Side-chain edits in a minibinder against a DUF6514 family protein

The target is a DUF6514 family protein from Evtepia sp.

Target sequence, possibly a single domain: MRKLLLGEADLTEWAGDPLTCRYQLLVRTTPPPVCCESYGISVEIVQTGEREEVWDLTVRPDRIQELAEQLIGGGVTPCSLRDIVEDWL

Starting binder sequence: GPQVTVSVDNLAKYLMARNKPNFMLYLYMKERGIEATEETFEFYKELRQDSGVFEELVQKIVAVNNSGEGIEEQYEKIYEELVKKMEELEAAQ

Predicted starting complex, target first:
């Protein structure tokens, strides 16, 4: 299993206090016979360590890139991640 | 392992390149009559990972994809390289 750092969103101005969300791609292999990579997303607030992870969202590289762009661009926080991803599915 | 950073706008291309060595590993196992189960596939992935072969192959595939010509012929050469490295790793067990 592997994690790839994707980027950060700085929400400090919105929050009025230091608030940075760090986004990572979660990668693991699906069971045979396909044995392809399955992708998920992790969001962490750097300042507090609050984190949410959702594994196995898609096996498609193009779909997970689209989601990551939306999450980072929207400044999605850990507490919102699961709801947003559920609607995206 | 070390943390890897990938620009989001290049993520899909990178992930597509990462999937090629895994398919090549599956083909390696199939040609040798090794049944691909979760346990056997994970064993060979770890064997390849411990040697650094996987990361080396991914970088070669990225370079091939960027070249735009003779891609299939270059993949065949990369597969032959995988085969040699896997045989060496198995012999060292």
């Amino acid at each position: 299993m592997r994690k790839l750092l994707l980027g950060e969103a700085d929400l400090t101005e919105w929050a009025g206090d230091p608030l940075t969300c760090r986004y990572q791609l979660l990668v693991r292999t699906t069971p045979p016979p396909v044995c392809c990579e399955s992708y998920g997303i992790s969001v962490e607030i750097v300042q507090t360590g609050e984190r949410e992870e959702v594994w196995d969202l898609t096996v498609r590289p193009d779909r997970i890139q689209e989601l990551a762009e939306q999450l980072i661009g929207g400044g999605v926080t850990p507490c919102s991640l699961r709801d947003i991803v559920e609607d995206w599915l | 392992g070390p943390q890897v950073t990938v620009s989001v706008d290049n993520l899909a291309k990178y992930l597509m390149a990462r999937n090629k060595p895994n398919f090549m590993l599956y083909l390696y196992m199939k040609e040798r009559g090794i049944e691909a189960t979760e346990e056997t596939f994970e064993f060979y992935k770890e064997l390849r990972q411990d040697s650094g072969v996987f990361e080396e192959l991914v970088q070669k595939i990225v370079a091939v994809n960027n070249s735009g010509e003779g891609i299939e012929e270059q993949y065949e050469k990369i597969y032959e390289e995988l085969v040699k490295k896997m045989e060496e790793l198995e012999a060292a067990q």

All structures and outcomes here are computed predictions, and none has been tested experimentally.

(1) With the starting binder as the reference, the first mutant has serine in place of Leu11 and asparagine in place of Lys45. Leu11, in the first helix, rests against target Leu6 and Gln65, while Lys45, in the second, hydrogen bonds to target Thr29. The mutant is predicted to bind far worse and has no reliable pose. Serine probably leaves a hydrophobic gap and asparagine may fall short of Thr29, but their effects cannot be separated.

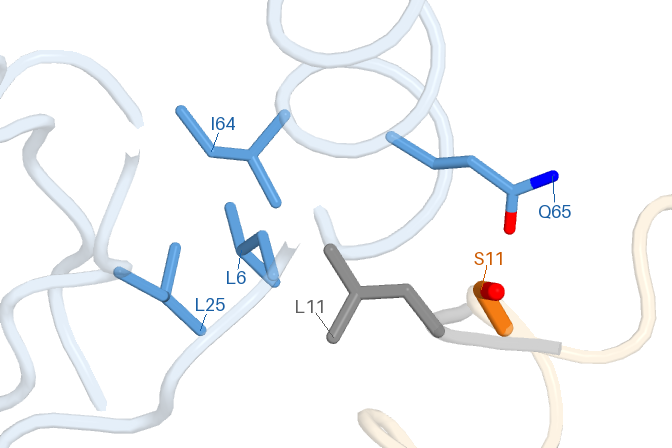
Serine in place of Leu11, laid onto the reference pose near target Leu6, Leu25, Ile64 and Gln65, with the old side chain gray, the new one orange and target residues blue. Dashes in these pictures mark polar contacts in a single prediction; the text follows the consensus of the predictions, so the two can differ.

(2) Isoleucine goes in place of Leu15, a first-helix residue lying against target Leu25, Tyr39 and Pro61. Predicted affinity is much lower, and the binder cannot be placed with confidence. Since the two side chains are equally large and similarly hydrophobic, shape is the likely cause: isoleucine branches nearer the backbone and also suits a helix less well.

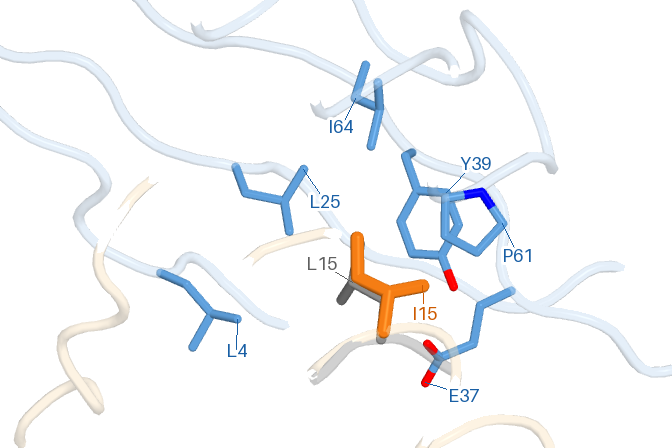
Isoleucine in place of Leu15, with target Leu25, Tyr39 and Pro61.

(3) This mutant has phenylalanine in place of both Val8 and Leu15. Val8, early in the first helix, touches target Leu6, Ala68 and Glu69, and its backbone hydrogen bonds to target Gln65; Leu15 meets target Leu25, Tyr39 and Pro61. The calculation strongly disfavors the pair and yields no dependable pose. Either ring could be too bulky for its site.

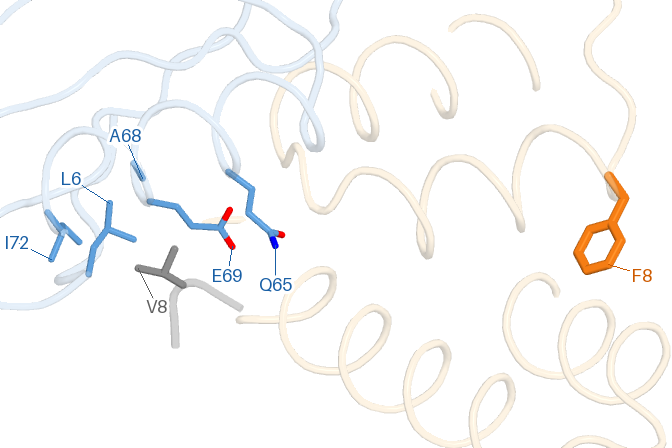
Phenylalanine in place of Val8, laid onto the reference pose near target Leu6, Ala68 and Glu69.

(4) Isoleucine in place of Val8 is combined with aspartate in place of Glu55. Val8 sits between target Leu6 and the helix bearing Ala68, whereas Glu55, in the binder's third helix, only grazes target Arg2. The mutant ranks lower, and its pose is uncertain. Position 8 may have little room for even one more carbon, although the shorter acid could also contribute.

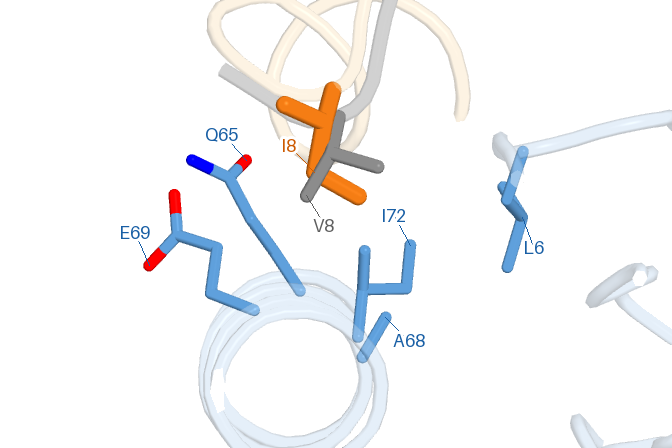
Isoleucine in place of Val8, with target Leu6, Gln65, Ala68 and Glu69.

(5) Here isoleucine stands in place of both Val4 and Leu15. Val4 pairs its strand backbone with target Leu5, and Leu15 contacts target Leu25, Tyr39 and Pro61. Predicted binding is far worse, with no trustworthy arrangement of the chains. Ile15 alone has a similar effect in mutant 2, so little can be concluded about Ile4.

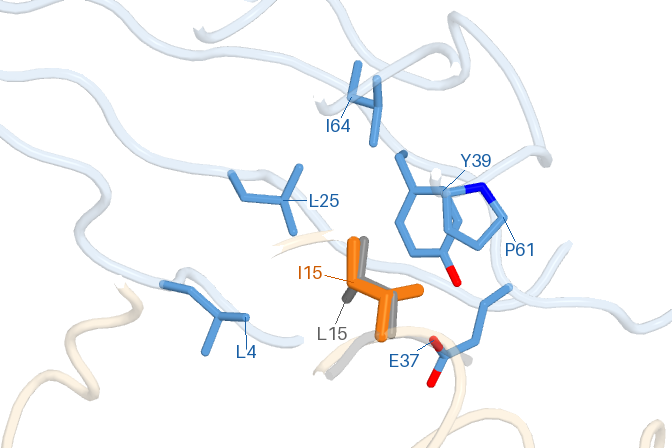
Isoleucine in place of Leu15, with target Leu4, Leu25, Tyr39 and Pro61.

(6) The edits are leucine in place of Asp9 and glutamate in place of Arg18, both in the first helix. The Asp9 backbone hydrogen bonds to target Gln65; Arg18 forms a salt bridge with target Glu37 while lying near the like-charged target Arg2. This mutant ranks far lower and lacks a reliable pose. Charge reversal plausibly turns attraction to Glu37 into repulsion, though Leu9 may share responsibility.

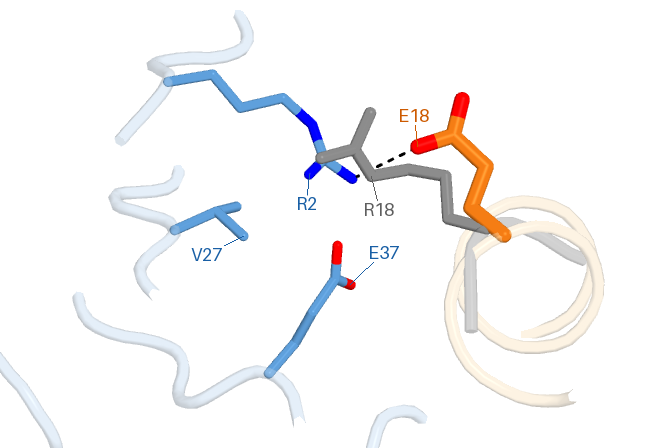
Glutamate in place of Arg18, with target Arg2, Val27 and Glu37.

(7) Phenylalanine is put in place of Arg18, the partner of target Glu37, and asparagine in place of the binder's Thr37, a loop residue that brushes target Pro32. Predicted affinity is lower, and the docking is uncertain. Both replacements of Arg18 remove its salt bridge, suggesting that the positive charge matters, but neither is tested alone.

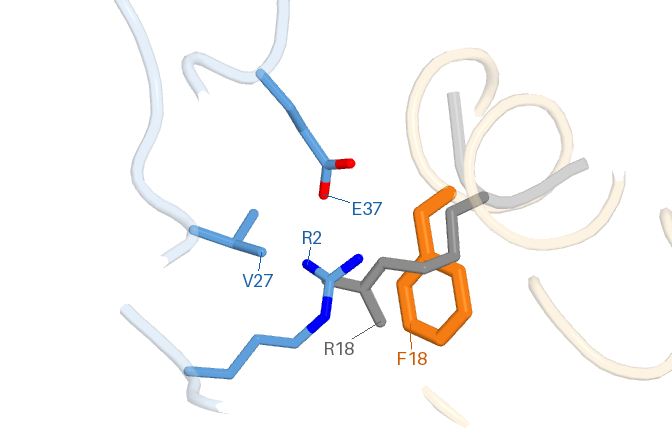
Phenylalanine in place of Arg18, beside target Arg2 and Glu37.

(8) This mutant carries arginine in place of Leu11, which touches target Leu6 and Gln65, and tryptophan in place of Phe54, a third-helix residue without steady target contact. It is heavily disfavored by the calculation, and no dependable pose emerges. Like serine, arginine would bring a polar group into a hydrophobic contact; tryptophan might separately disturb the binder's fold.

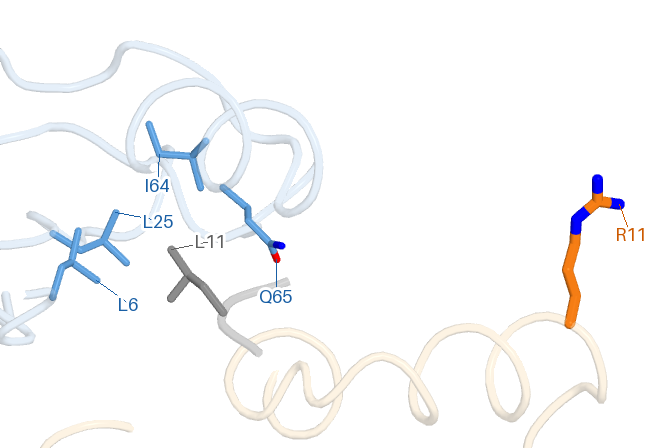
Arginine in place of Leu11, laid onto the reference pose near target Leu6, Leu25 and Ile64.

(9) The second helix receives leucine in place of Arg48 and glutamate in place of Gln49. Arg48 has no lasting target contact, while Gln49 leans on target Arg2 and hydrogen bonds to it. The mutant is predicted to bind far better and becomes the reference. Glu49 now forms a salt bridge with Arg2, and Leu48 makes no steady contact. Elsewhere, binder Tyr26 meets target Pro32, binder Glu38 meets target Pro31, and binder Glu42 bonds to the backbone of target Met1, while binder Asn19 loses its hydrogen bond to target Tyr39. Better charge matching around Arg2 is a likely explanation, to which both adding an acid and removing an arginine could contribute.

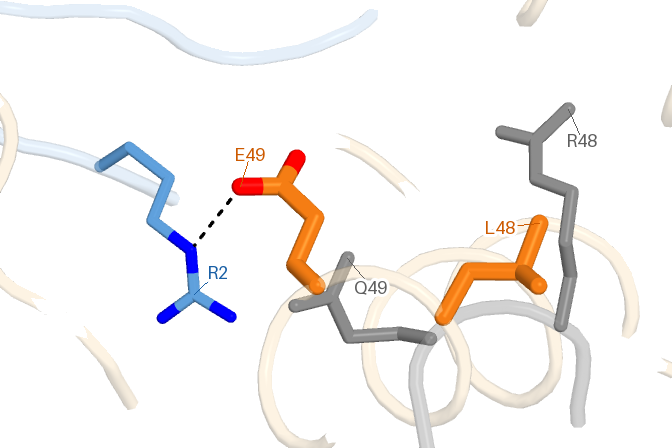
Glutamate in place of Gln49 and leucine in place of Arg48, with target Arg2.

(10) Glutamate goes in place of Gln3, which precedes the binder's strand and lightly touches target Lys3, Leu5 and Gln24. Predicted affinity is essentially unchanged, so the reference stays. Glu3 forms a salt bridge with target Arg22, but such a pair at the rim may gain little over contact with water.

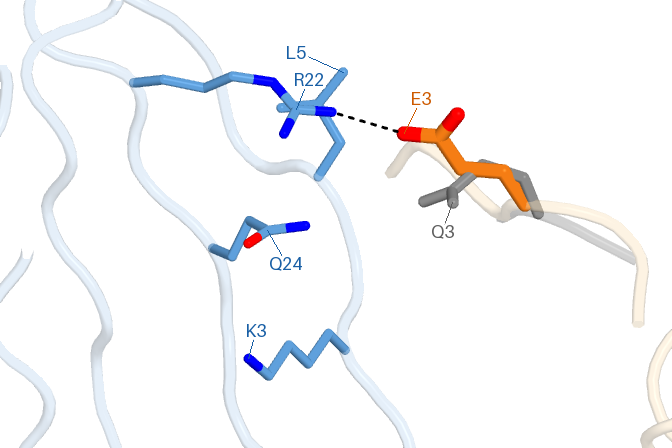
Glutamate in place of Gln3, with target Lys3, Leu5, Arg22 and Gln24.

(11) Glutamate in place of the lightly contacting Gln3 is now joined by proline in place of Glu35, a loop residue with no steady target contact. The mutant ranks about level with the reference and is set aside. Pro35 likewise makes no steady contact, and Glu3 merely skims target Leu5 and Arg22, suggesting that its salt bridge is easily lost.

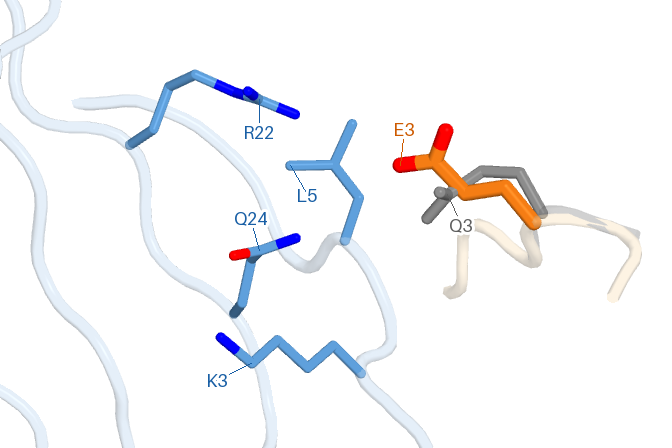
Glutamate in place of Gln3, near target Leu5 and Arg22.

(12) Proline is introduced in place of Ser7, which links the binder's strand to its first helix without steadily touching the target. The calculation shows no real preference, and the reference is retained. Pro7 adds no contact, though binder Asp9 no longer lies near the like-charged target Glu69. This linker seems to tolerate a rigid residue without profiting from it.

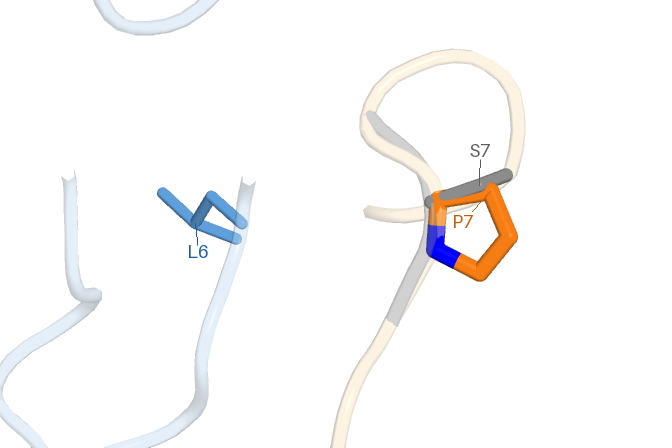
Proline in place of Ser7, near target Leu6.

(13) The next mutant has glutamate in place of Met16, a first-helix residue resting on target Pro61. It is predicted to bind about as well and is not carried forward. Glu16 keeps the proline contact, and binder Asp9 is again clear of target Glu69. The carbon stem of glutamate probably supplies enough packing at this position.

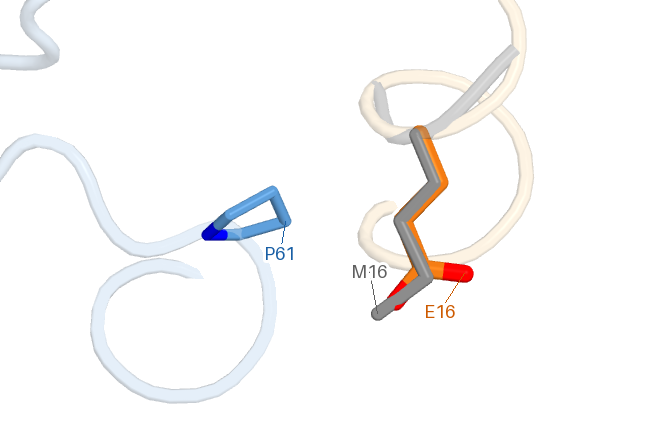
Glutamate in place of Met16, with target Pro61.

(14) Tryptophan in place of Leu15 accompanies asparagine in place of Glu46. Leu15 fits against target Leu25, Tyr39 and Pro61; Glu46, in the second helix, forms a salt bridge with target Arg2 and a hydrogen bond to the target's Met1 backbone. The mutant ranks much lower and cannot be reliably positioned. Tryptophan probably overfills a site that appears selective for shape, while asparagine gives up a complementary charge, and either could account for the drop.

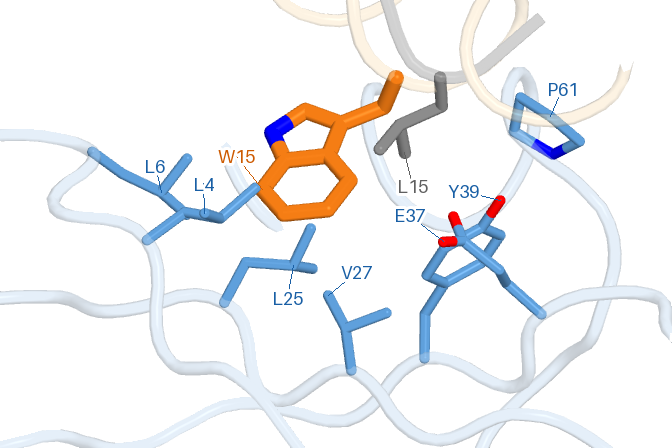
Tryptophan in place of Leu15, laid onto the reference pose near target Leu25, Tyr39 and Pro61.

(15) The edits are glutamine in place of Met24, a first-helix residue without steady target contact, and alanine in place of Glu38, a second-helix residue touching target Pro31. The calculation favors this mutant, which becomes the reference. Ala38 still touches Pro31, and Gln24 gains no steady partner. The contacts do not explain the improvement, and neither edit can be credited alone.

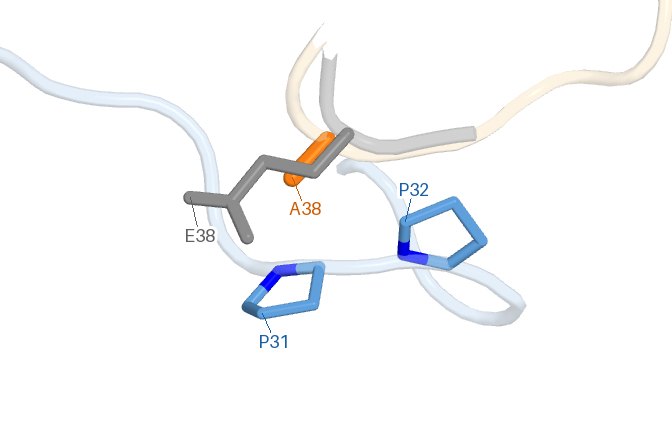
Alanine in place of Glu38, with target Pro31 and Pro32.

(16) Glutamate in place of Gln3 is tried on the updated reference, where the glutamine grazes target Leu5 and Gln24. Predicted affinity stays about the same, and the edit is not kept. The salt bridge to target Arg22 appears, while binder Asn22 loses a hydrogen bond to target Glu37. This peripheral charge pair again seems to add little.

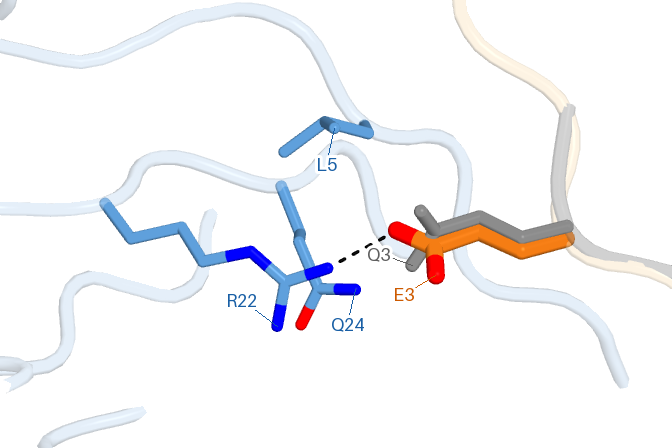
Glutamate in place of Gln3, with target Leu5, Arg22 and Gln24.

(17) Isoleucine goes in place of Ala36, a loop residue in slight contact with target Pro32. Predicted affinity is much higher, and this mutant becomes the reference. Ile36 itself only brushes target Pro32 and Cys35. However, binder Asn19 regains its hydrogen bond to target Tyr39, and binder Asn22 trades target Glu37 for the backbone of target Cys35. Binder Ala38 leaves target Pro31, and binder Glu49 approaches the like-charged target Glu37. The larger side chain may settle the binder against the target's loop, since its own light contacts hardly explain the gain.

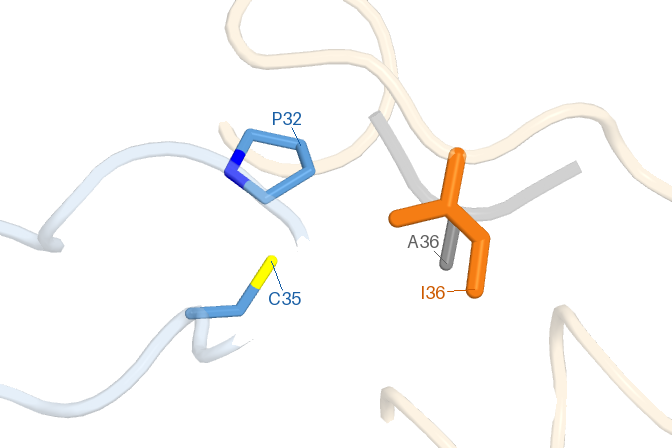
Isoleucine in place of Ala36, with target Pro32 and Cys35.

Mutant 17 is the best design overall, ranking far above the start with a confidently predicted interface. It carries Gln24, Ile36, Ala38, Leu48 and Glu49.

Final binder sequence: GPQVTVSVDNLAKYLMARNKPNFQLYLYMKERGIEITAETFEFYKELLEDSGVFEELVQKIVAVNNSGEGIEEQYEKIYEELVKKMEELEAAQ

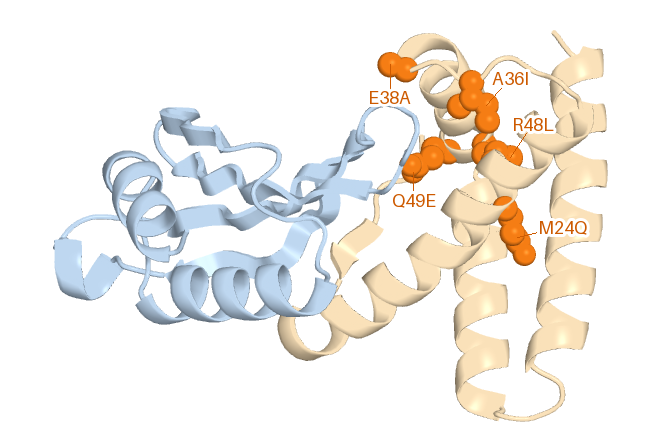
The final complex, with the target pale blue, the binder pale orange and side chains that differ from the start as orange spheres.

Against this target, the predictions favor a short binder strand, Val4 to Val6, paired by backbone hydrogen bonds with target Leu5, followed by a helix of closely fitted nonpolar side chains. Binder Val8, Leu11, Ala12 and Leu15 together cover target Leu6, Leu25, Tyr39, Pro61, Gln65 and Ala68. The evidence is firmest for leucine at position 15, where even isoleucine is strongly disfavored. Mutants with bulkier residues at 8 or polar ones at 11 also rank lower, though always alongside another edit.

Around this core, the predictions favor acids at binder positions 46, 49 and 50 facing target Arg2, and positive side chains at 18 and 45 facing target Glu37. Removing the charge at 18 or 46 appears best avoided. Binder Asn19 and Asn22 supply hydrogen bonds to target Tyr39 and the Cys35 backbone, binder Tyr26 and Phe41 lie against that cysteine, and isoleucine is preferred to alanine nearby at binder position 36. Glutamate at binder position 3 or 16 and proline at 7 or 35 are tolerated but bring no predicted advantage.